# Building a Minibinder Interface on TcmI

The surface to be covered on this target combines a greasy patch with a charged rim. Helices supply leucines, alanines and a tryptophan, strands add a few small nonpolar side chains, and loops contribute another tryptophan, prolines and serines. Arginines and glutamates sit around and between them. A binder here has to bury nonpolar surface while answering those charges.

The target is the tetracenomycin polyketide synthesis protein TcmI, an aromatic polyketide cyclase. The binder is a minibinder of 88 residues. All structures and outcomes below come from computation, not from the bench, and any of them may be mistaken.

Target sequence: MSRTLIVAKMDRDNADEVKRIFAESDNSELPHLLGVRERRLYRFHDLYFHSIESDESLAAPLAEVRENPLWIDINSRLSGLISAYDPQTWRSPRDAMAEEFYLWRPSR

Starting binder sequence: SRLERLKEELRELLDELLDAYRAAKRRIAEAAGGASPSREVEAAREIEELMEDLLFKYYFFPPVRPVDDPEEVERDVERAREVLRKYA

Folding the sequences together gives this model.
């Protein structure tokens, strides 16, 4: 089980359209192809948070679907609705991925 | 163009990285009556990290603009070749 947290900018007025885009994509086979178990989108002012829970790291599934029309379509539709958190320091997609620096769970 | 040729080369190298990743995972599974060989575990980890970085950079939205600097793509091509030389 793997968790990814993406942080970006989003005009707060874009949230309804972003929700529709993800709802349509999540009704397709794409989440199964990626091994996605849960998706949560959060808005806070002009910030966008995207939490993904998946069976394993997304690297191998993404390598397999990277040219799949479903993947290309959702990326195209999100373009212009979500943007880099800090465009002046942005160098890599990893700059959108939050670093987990603490995890606590109840023991039995 | 040079940019397009480099991106096509990178695309092919990503296929090779995936194949190398799966081969490492198979060798780990074939050792599964005992401890996995540390070399194959290291290979799988390093290949996966590179695949993730490149896939997020070139194929994942949001929020990154497409990479349009040929010298940057060439450096990424060389990163992929180096990992493949080491483990494939």
């Amino acid at each position: 089980m793997s968790r990814t947290l993406i942080v970006a900018k989003m005009d707060r007025d874009n949230a309804d359209e972003v929700k529709r885009i993800f709802a349509e994509s999540d009704n397709s086979e794409l989440p199964h192809l990626l091994g996605v178990r849960e998706r949560r989108l959060y808005r806070f002012h002009d910030l966008y948070f995207h939490s993904i829970e998946s069976d394993e790291s997304l690297a191998a599934p993404l390598a397999e679907v990277r040219e799949n029309p479903l993947w290309i379509d959702i990326n195209s539709r999100l373009s212009g609705l979500i943007s880099a958190y800090d465009p002046q320091t942005w160098r890599s997609p990893r700059d959108a991925m939050a670093e987990e620096f603490y995890l606590w769970r109840p023991s039995r | 163009s040079r940019l397009e040729r480099l991106k096509e080369e990178l695309r092919e190298l990503l296929d090779e990285l995936l194949d190398a990743y799966r081969a490492a995972k198979r060798r780990i599974a074939e050792a599964a009556g005992g401890a996995s060989p540390s070399r194959e575990v290291e290979a799988a980890r390093e290949i996966e990290e590179l695949m993730e970085d490149l896939l997020f950079k070139y194929y994942f939205f949001p929020p990154v603009r497409p990479v349009d600097d040929p010298e940057e793509v060439e450096r990424d091509v060389e990163r992929a070749r180096e990992v493949l030389r080491k483990y494939a």

In the starting model, binder helix 1 faces the target's charged helical surface: R11 forms a salt bridge with E67, D15 with R66, and R22 with E64. Binder helix 2 brings L55 and F56 to the target's nonpolar residues, including L62, while E52 and D53 form salt bridges with R94. The loop after helix 2, from F60 to P63, continues across I6, W71, N75, L78 and I82.

Each candidate below is compared with the parent sequence, meaning the best design so far. Where several substitutions arrive together, their separate effects cannot be read from the result.

## Y59→R and F60→D

This candidate changes two neighbours at the end of binder helix 2 and the start of the loop, Y59→R and F60→D. Predicted affinity is lower, and the parent sequence stays as it was. In the parent, Y59 lies against the target's R66 and its backbone hydrogen-bonds to W71, while F60 covers I6 and W71. Neither new side chain is placed with confidence, so no replacement contacts can be described. A likely factor is that aspartate's charge suits nonpolar I6 and W71 poorly.

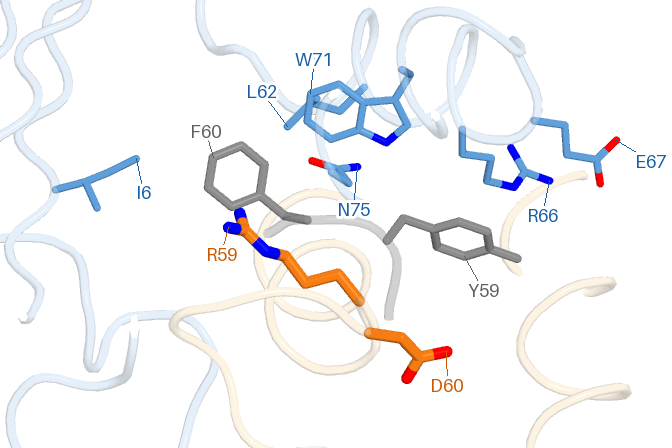
Binder substitutions Y59→R and F60→D near the target's I6, L62, R66, E67, W71 and N75, with old side chains in gray, new ones in orange and target residues in blue. Only one of the repeated predictions is pictured each time, with dashes for its possible hydrogen bonds; some don't hold up in repeat predictions, and the text doesn't count them.

## L14→I and E52→D

L14→I lies on binder helix 1 and E52→D on helix 2. Together they leave predicted affinity essentially unchanged, and neither is carried forward. L14 only grazes the target's R66; I14 touches it more firmly. D52 keeps the salt bridge with R94 that E52 makes and also rests against that arginine. Both substitutions preserve the character of the side chain, nonpolar in one case and acidic in the other, which may be why so little changes.

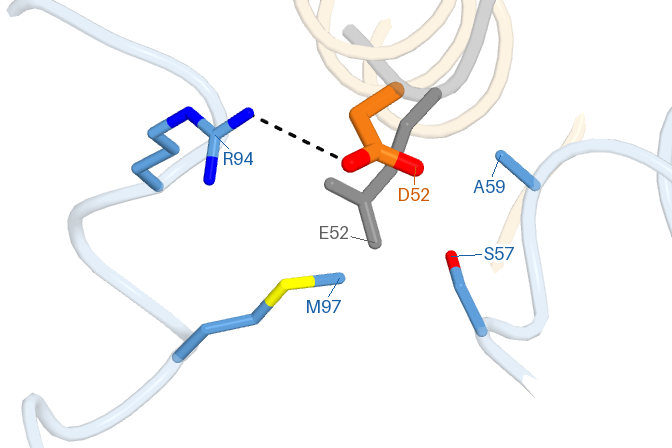
Binder substitution E52→D near the target's S57, A59, R94 and M97.

## F61→Y and R65→P

Both substitutions, F61→Y and R65→P, fall in the loop after binder helix 2. The result is a predicted gain, and both enter the parent sequence. F61 packs against the target's N75, L78, S79 and I82, and its backbone hydrogen-bonds to N75. Y61 keeps that backbone bond but loses the listed side-chain packing. R65 has no lasting contact, whereas P65 settles against W90. That new nonpolar contact may help, though the pair is not separated, and the contacts at Y61 do not themselves explain a gain.

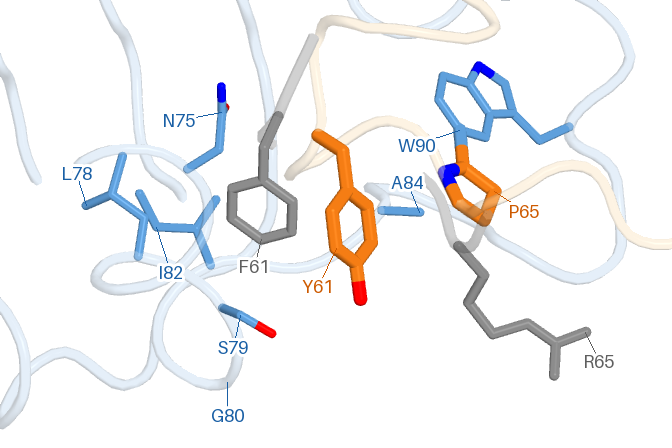
Binder substitutions F61→Y and R65→P near the target's N75, L78, S79, G80, I82, A84 and W90.

## Y21→F and E52→D

Here Y21→F, on binder helix 1, is paired with E52→D on helix 2. Predicted affinity is lower, so the parent sequence keeps Y21 and E52. Y21 touches the target's A60; F21 makes no stable contact. This time D52 leans on A59 and has no salt bridge with R94. Losing that charge pairing could contribute, but the candidate cannot say how much belongs to either position.

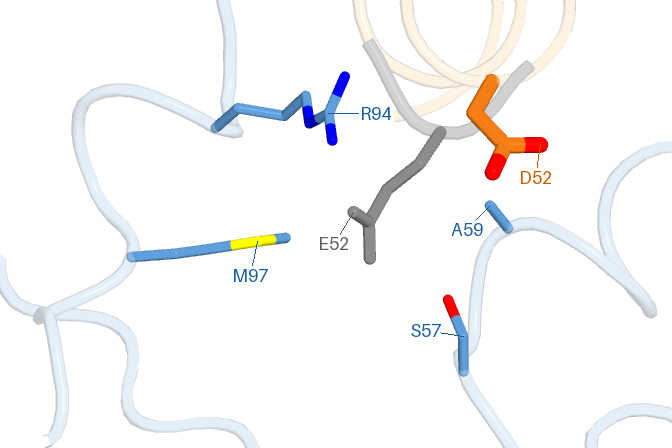
Binder substitution E52→D near the target's S57, A59, R94 and M97, in the candidate that also carries Y21→F.

## R22→Y, E52→D and V67→N

This candidate combines R22→Y on helix 1, E52→D on helix 2 and V67→N in the loop before helix 3. It brings a predicted loss, and none of the three is kept. In the parent, R22 lies along the target's E64 and forms a salt bridge with it. Y22 still touches E64 and hydrogen-bonds to it, but being neutral it cannot restore the charge pairing, a plausible part of the loss. D52 again lacks the salt bridge with R94, only skimming A59, P93 and M97. Position 67 has no lasting target contact before or after.

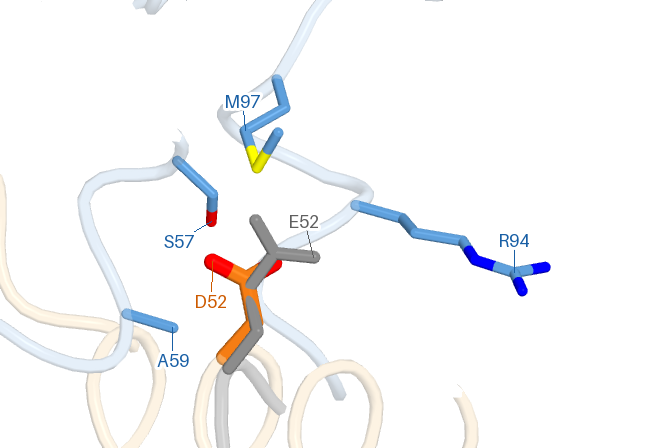
Binder substitution E52→D near the target's S57, A59, R94 and M97, in the candidate that also carries R22→Y and V67→N.

## L55→A and K57→L

Both L55→A and K57→L are on binder helix 2. Predicted affinity is lower, and the parent sequence is unchanged. L55 fills space among the target's A59, L62, A63 and R66, whereas A55 only brushes A63. K57 rests on P93; L57 makes just slight contact with R91 and P93. The simplest inference is that alanine is too small to cover what leucine covers, although K57→L may also play a part.

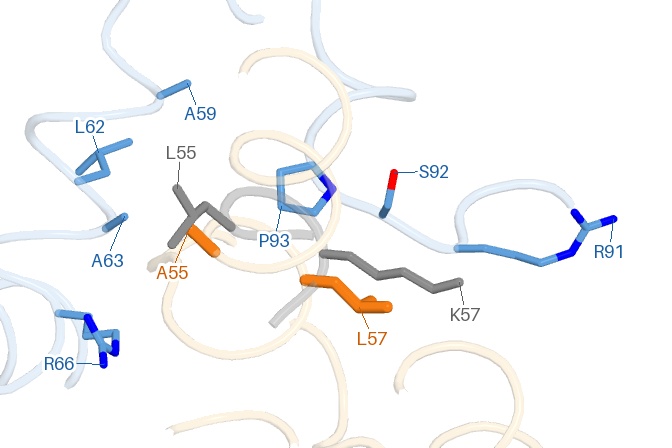
Binder substitutions L55→A and K57→L near the target's A59, L62, A63, R66, R91, S92 and P93.

## E48→D and M51→Q

E48→D and M51→Q sit one helical turn apart on binder helix 2. The pair gives a predicted loss and is set aside. E48 hydrogen-bonds to the target's S57, while the shorter D48 does not reach a stable contact. M51 slightly touches A63, and Q51 loses even that. E52 picks up a hydrogen bond to S57, but this does not rescue the candidate. Glutamine's polar end may suit the alanine-lined surface less well than methionine, though E48→D is not ruled out as a cause.

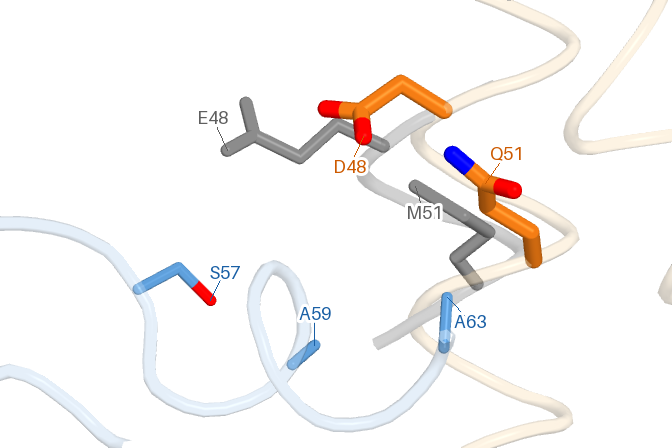
Binder substitutions E48→D and M51→Q near the target's S57, A59 and A63.

## E52→K and F60→L

This candidate reverses a charge on helix 2 with E52→K and trims an aromatic loop residue with F60→L. Predicted affinity is about level with the parent sequence, which is retained. K52 gives up the salt bridge with the target's R94 and barely meets S57 and A59. L60 still covers I6 and W71, as F60 does. Leucine remains nonpolar, which may explain why those contacts survive. The level result could mean that both substitutions matter little or that their effects cancel.

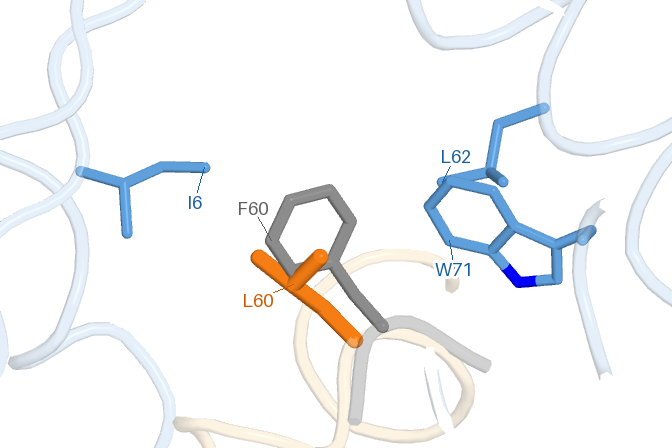
Binder substitution F60→L near the target's I6, L62 and W71.

## F60→I, P62→N and P65→W

Three loop positions change at once: F60→I, P62→N and P65→W. The candidate shows a predicted loss, and the parent sequence stands. I60 keeps its contact with the target's W71 but exchanges I6 for L62. P62 lies against N75, L78, S79 and I82, while N62 has no stable contact. W65 spreads over S83, A84 and W90, yet this broader contact does not bring a gain overall. Polar asparagine is a poor match for L78 and I82, a reasonable partial explanation.

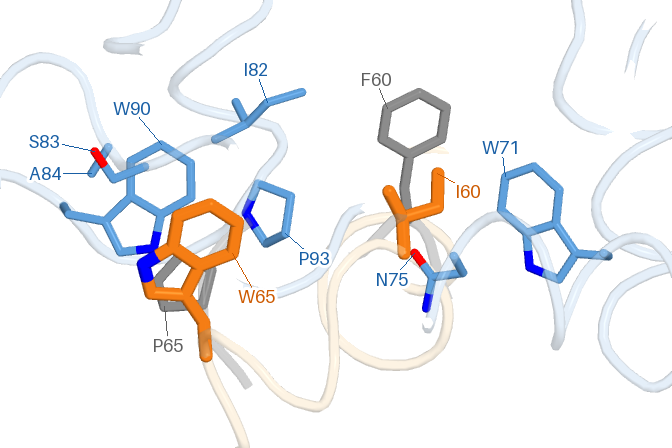
Binder substitutions F60→I and P65→W near the target's W71, N75, I82, S83, A84, W90 and P93.

## R11→P, D15→L and F60→I

R11→P and D15→L alter binder helix 1, and F60→I alters the loop. Predicted affinity is far lower, and nothing is carried forward. In the parent, R11 pairs with the target's E67 and its backbone hydrogen-bonds to R66, with which D15 forms a salt bridge. None of the three new residues has a reliable placement. Proline tends to disrupt a helix, so P11 may disturb more than its own contact, but the candidate does not isolate it.

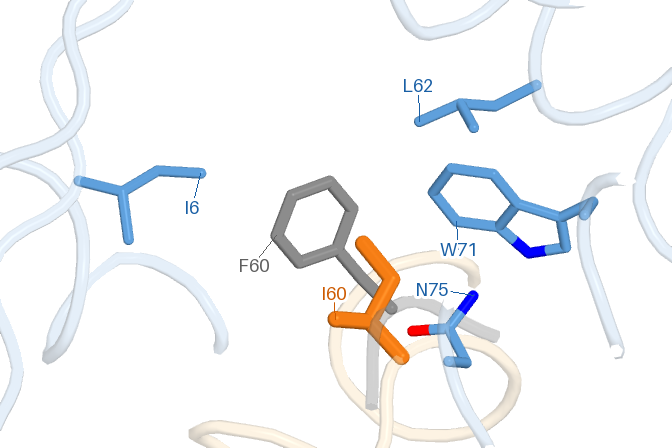
Binder substitution F60→I near the target's I6, L62, W71 and N75.

## R11→T and P62→D

R11→T is on helix 1 and P62→D is in the loop. Together they produce a predicted loss, leaving the parent sequence in place. T11 keeps the backbone hydrogen bond to the target's R66 but gives up the salt bridge with E67. D62 still touches L78 and I82 while losing N75 and S79. Placing a charge against those two nonpolar residues is a likely cost, as is the missing charge pair at position 11; the model does not apportion the loss.

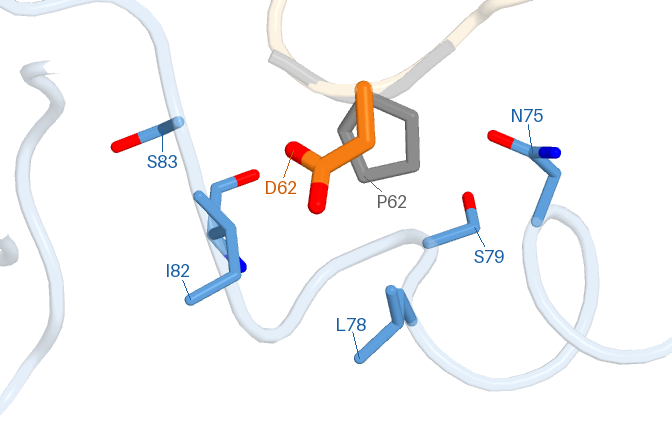
Binder substitution P62→D near the target's N75, L78, S79, I82 and S83.

## E52→D, P62→A and V64→G

This candidate joins E52→D on helix 2 with P62→A and V64→G in the loop. It earns a predicted gain, and all three enter the parent sequence. D52 keeps the salt bridge with the target's R94. A62 retains L78 and I82, though not N75 or S79, and G64 reduces V64's packing on W90 to a light touch. F56 also gains contact with R94, including a backbone-to-backbone hydrogen bond. One inference is that a small nonpolar residue suits position 62, where N62 and D62 both appear in losing candidates.

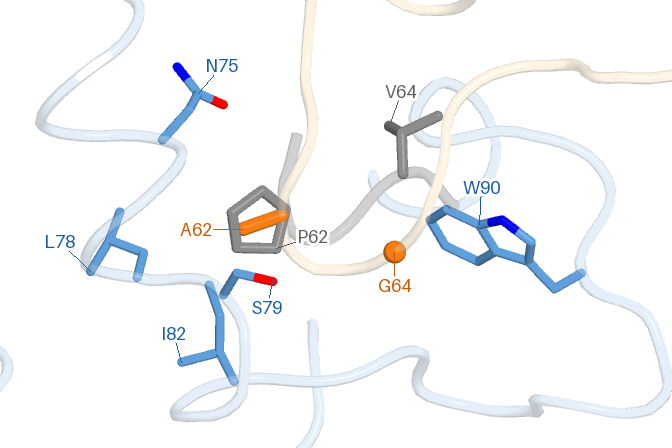
Binder substitutions P62→A and V64→G near the target's N75, L78, S79, I82 and W90.

## L55→F and K57→Q

L55→F and K57→Q return to helix 2. Predicted affinity is lower, and both are dropped. F55 still meets the target's L62 and R66 and adds W71, but loses A59 and A63. Q57 remains on S92, just as K57 does in this parent. The backbone hydrogen bond between F56 and R94 disappears too. Phenylalanine may be too bulky to keep leucine's fit beside the two alanines.

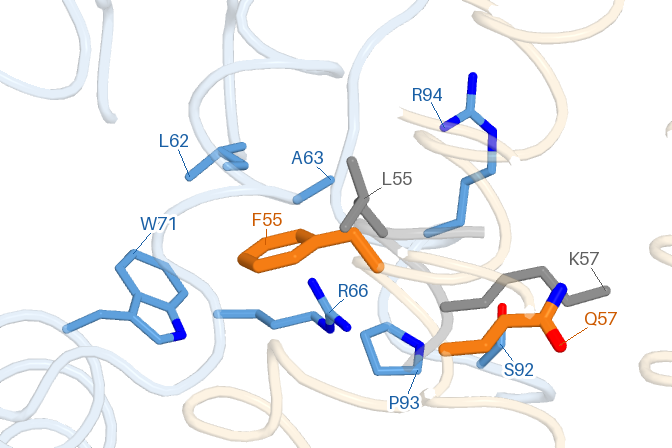
Binder substitutions L55→F and K57→Q near the target's L62, A63, R66, W71, S92, P93 and R94.

## L14→D and E72→D

L14→D puts an acid on helix 1, and E72→D shortens one on helix 3. The outcome is a large predicted loss, and the parent sequence holds. D14 gains a salt bridge with the target's R66, which L14 scarcely meets, and position 72 stays at the edge of R91 either way. Some contacts from R11 and L18 are lost, but these changes do not clearly account for so large a drop. A new salt bridge is evidently no guarantee of a better prediction.

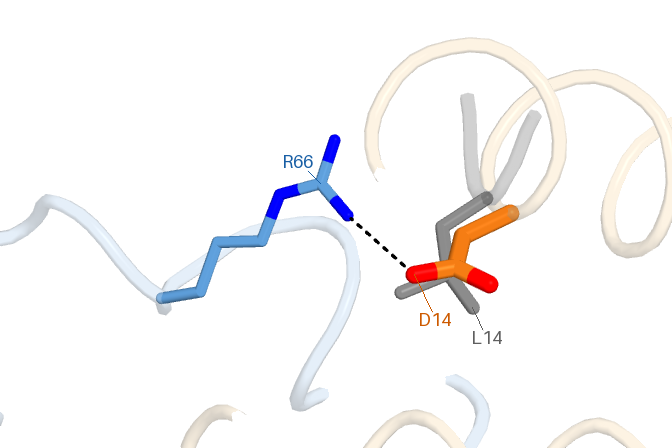
Binder substitution L14→D near the target's R66.

## F56→W and K57→S

These adjacent helix 2 substitutions are F56→W and K57→S. They bring a predicted gain, and both join the parent sequence. F56 touches the target's L62, R94 and M97. W56 keeps L62 and M97, adds I6, L58 and W71, and gives up R94 along with its backbone hydrogen bond. S57 replaces K57's packing on S92 with a hydrogen bond. Tryptophan's larger aromatic surface probably suits this nonpolar group, though S57 may contribute.

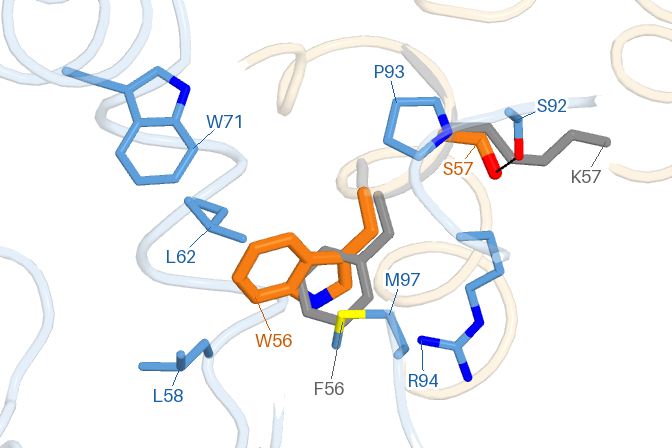
Binder substitutions F56→W and K57→S near the target's L58, L62, W71, S92, P93, R94 and M97.

## R22→N and P63→W

R22→N changes helix 1 and P63→W changes the loop. Predicted affinity is lower, and the parent sequence remains. N22 makes no lasting contact, so the salt bridge with the target's E64 is gone. W63 reaches I6, A8, I82 and P93 while keeping W90 and A96, but loses P63's backbone hydrogen bond with A84. The missing charge pair at position 22 may outweigh the added packing, although the two effects are not separated.

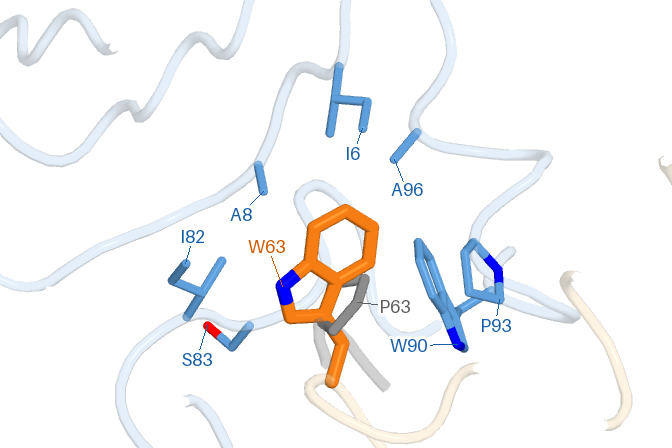
Binder substitution P63→W near the target's I6, A8, I82, S83, W90, P93 and A96.

## E40→D and E48→D

Both E40→D and E48→D shorten acids on helix 2. The candidate shows a predicted gain, and both substitutions are adopted. Position 40 has no lasting target contact before or after. E48 rests against the target's S57, whereas D48 hydrogen-bonds to it. That bond may help, but E40→D is not excluded. D48 also appears in the earlier losing pair with Q51, where it makes no such bond.

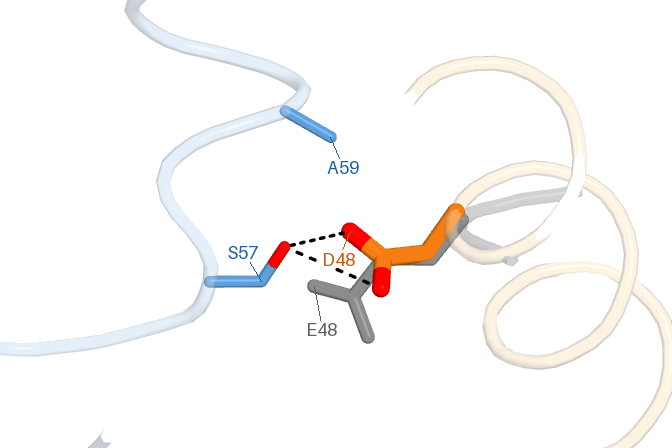
Binder substitution E48→D near the target's S57 and A59.

## The final design

The last parent sequence is the best design overall, with a large predicted gain over the start. It carries E40→D, E48→D, E52→D, F56→W, K57→S, F61→Y, P62→A, V64→G and R65→P.

Final binder sequence: SRLERLKEELRELLDELLDAYRAAKRRIAEAAGGASPSRDVEAAREIDELMDDLLWSYYFYAPGPPVDDPEEVERDVERAREVLRKYA

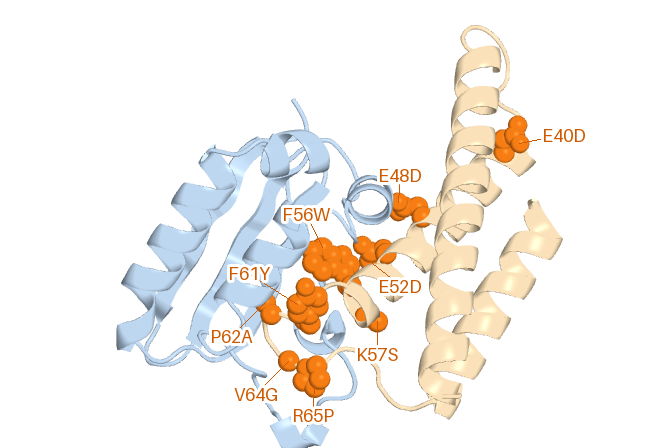
The whole final complex, with the target in pale blue, the binder in pale orange and side chains that differ from the start as orange spheres.

## What this target wants from a binder

At the nonpolar centre, the predictions favor leucine at binder position 55, against the target's A59, L62, A63 and R66; smaller alanine and larger phenylalanine both sit in losing pairs. They favor a broad aromatic at 56, where tryptophan spans I6, L58, L62, W71 and M97. Position 60 calls for a nonpolar side chain: phenylalanine stays in the best design, leucine appears in a level result, and isoleucine and aspartate appear only in losing combinations.

Along helix 1, keeping R11, D15 and R22 opposite E67, R66 and E64 is the safer choice, since every candidate altering them loses, always with other changes present. In the final model R11 no longer pairs with E67, so its value is less certain. Position 14 is best left nonpolar, as aspartate there accompanies a large loss despite its salt bridge.

On helix 2, aspartate at 48 and 52 can serve S57 and R94, but both residues also occur in losing candidates, so neither is a dependable gain alone. In the loop, the predictions favor small, nonpolar alanine at 62 over asparagine or aspartate, and proline at 65 beside W90. Tryptophan at 63 or 65 adds contacts without a predicted gain in the combinations tried. The main things to avoid are polar or charged groups against L78 and I82, and the assumption that more contacts always mean tighter binding.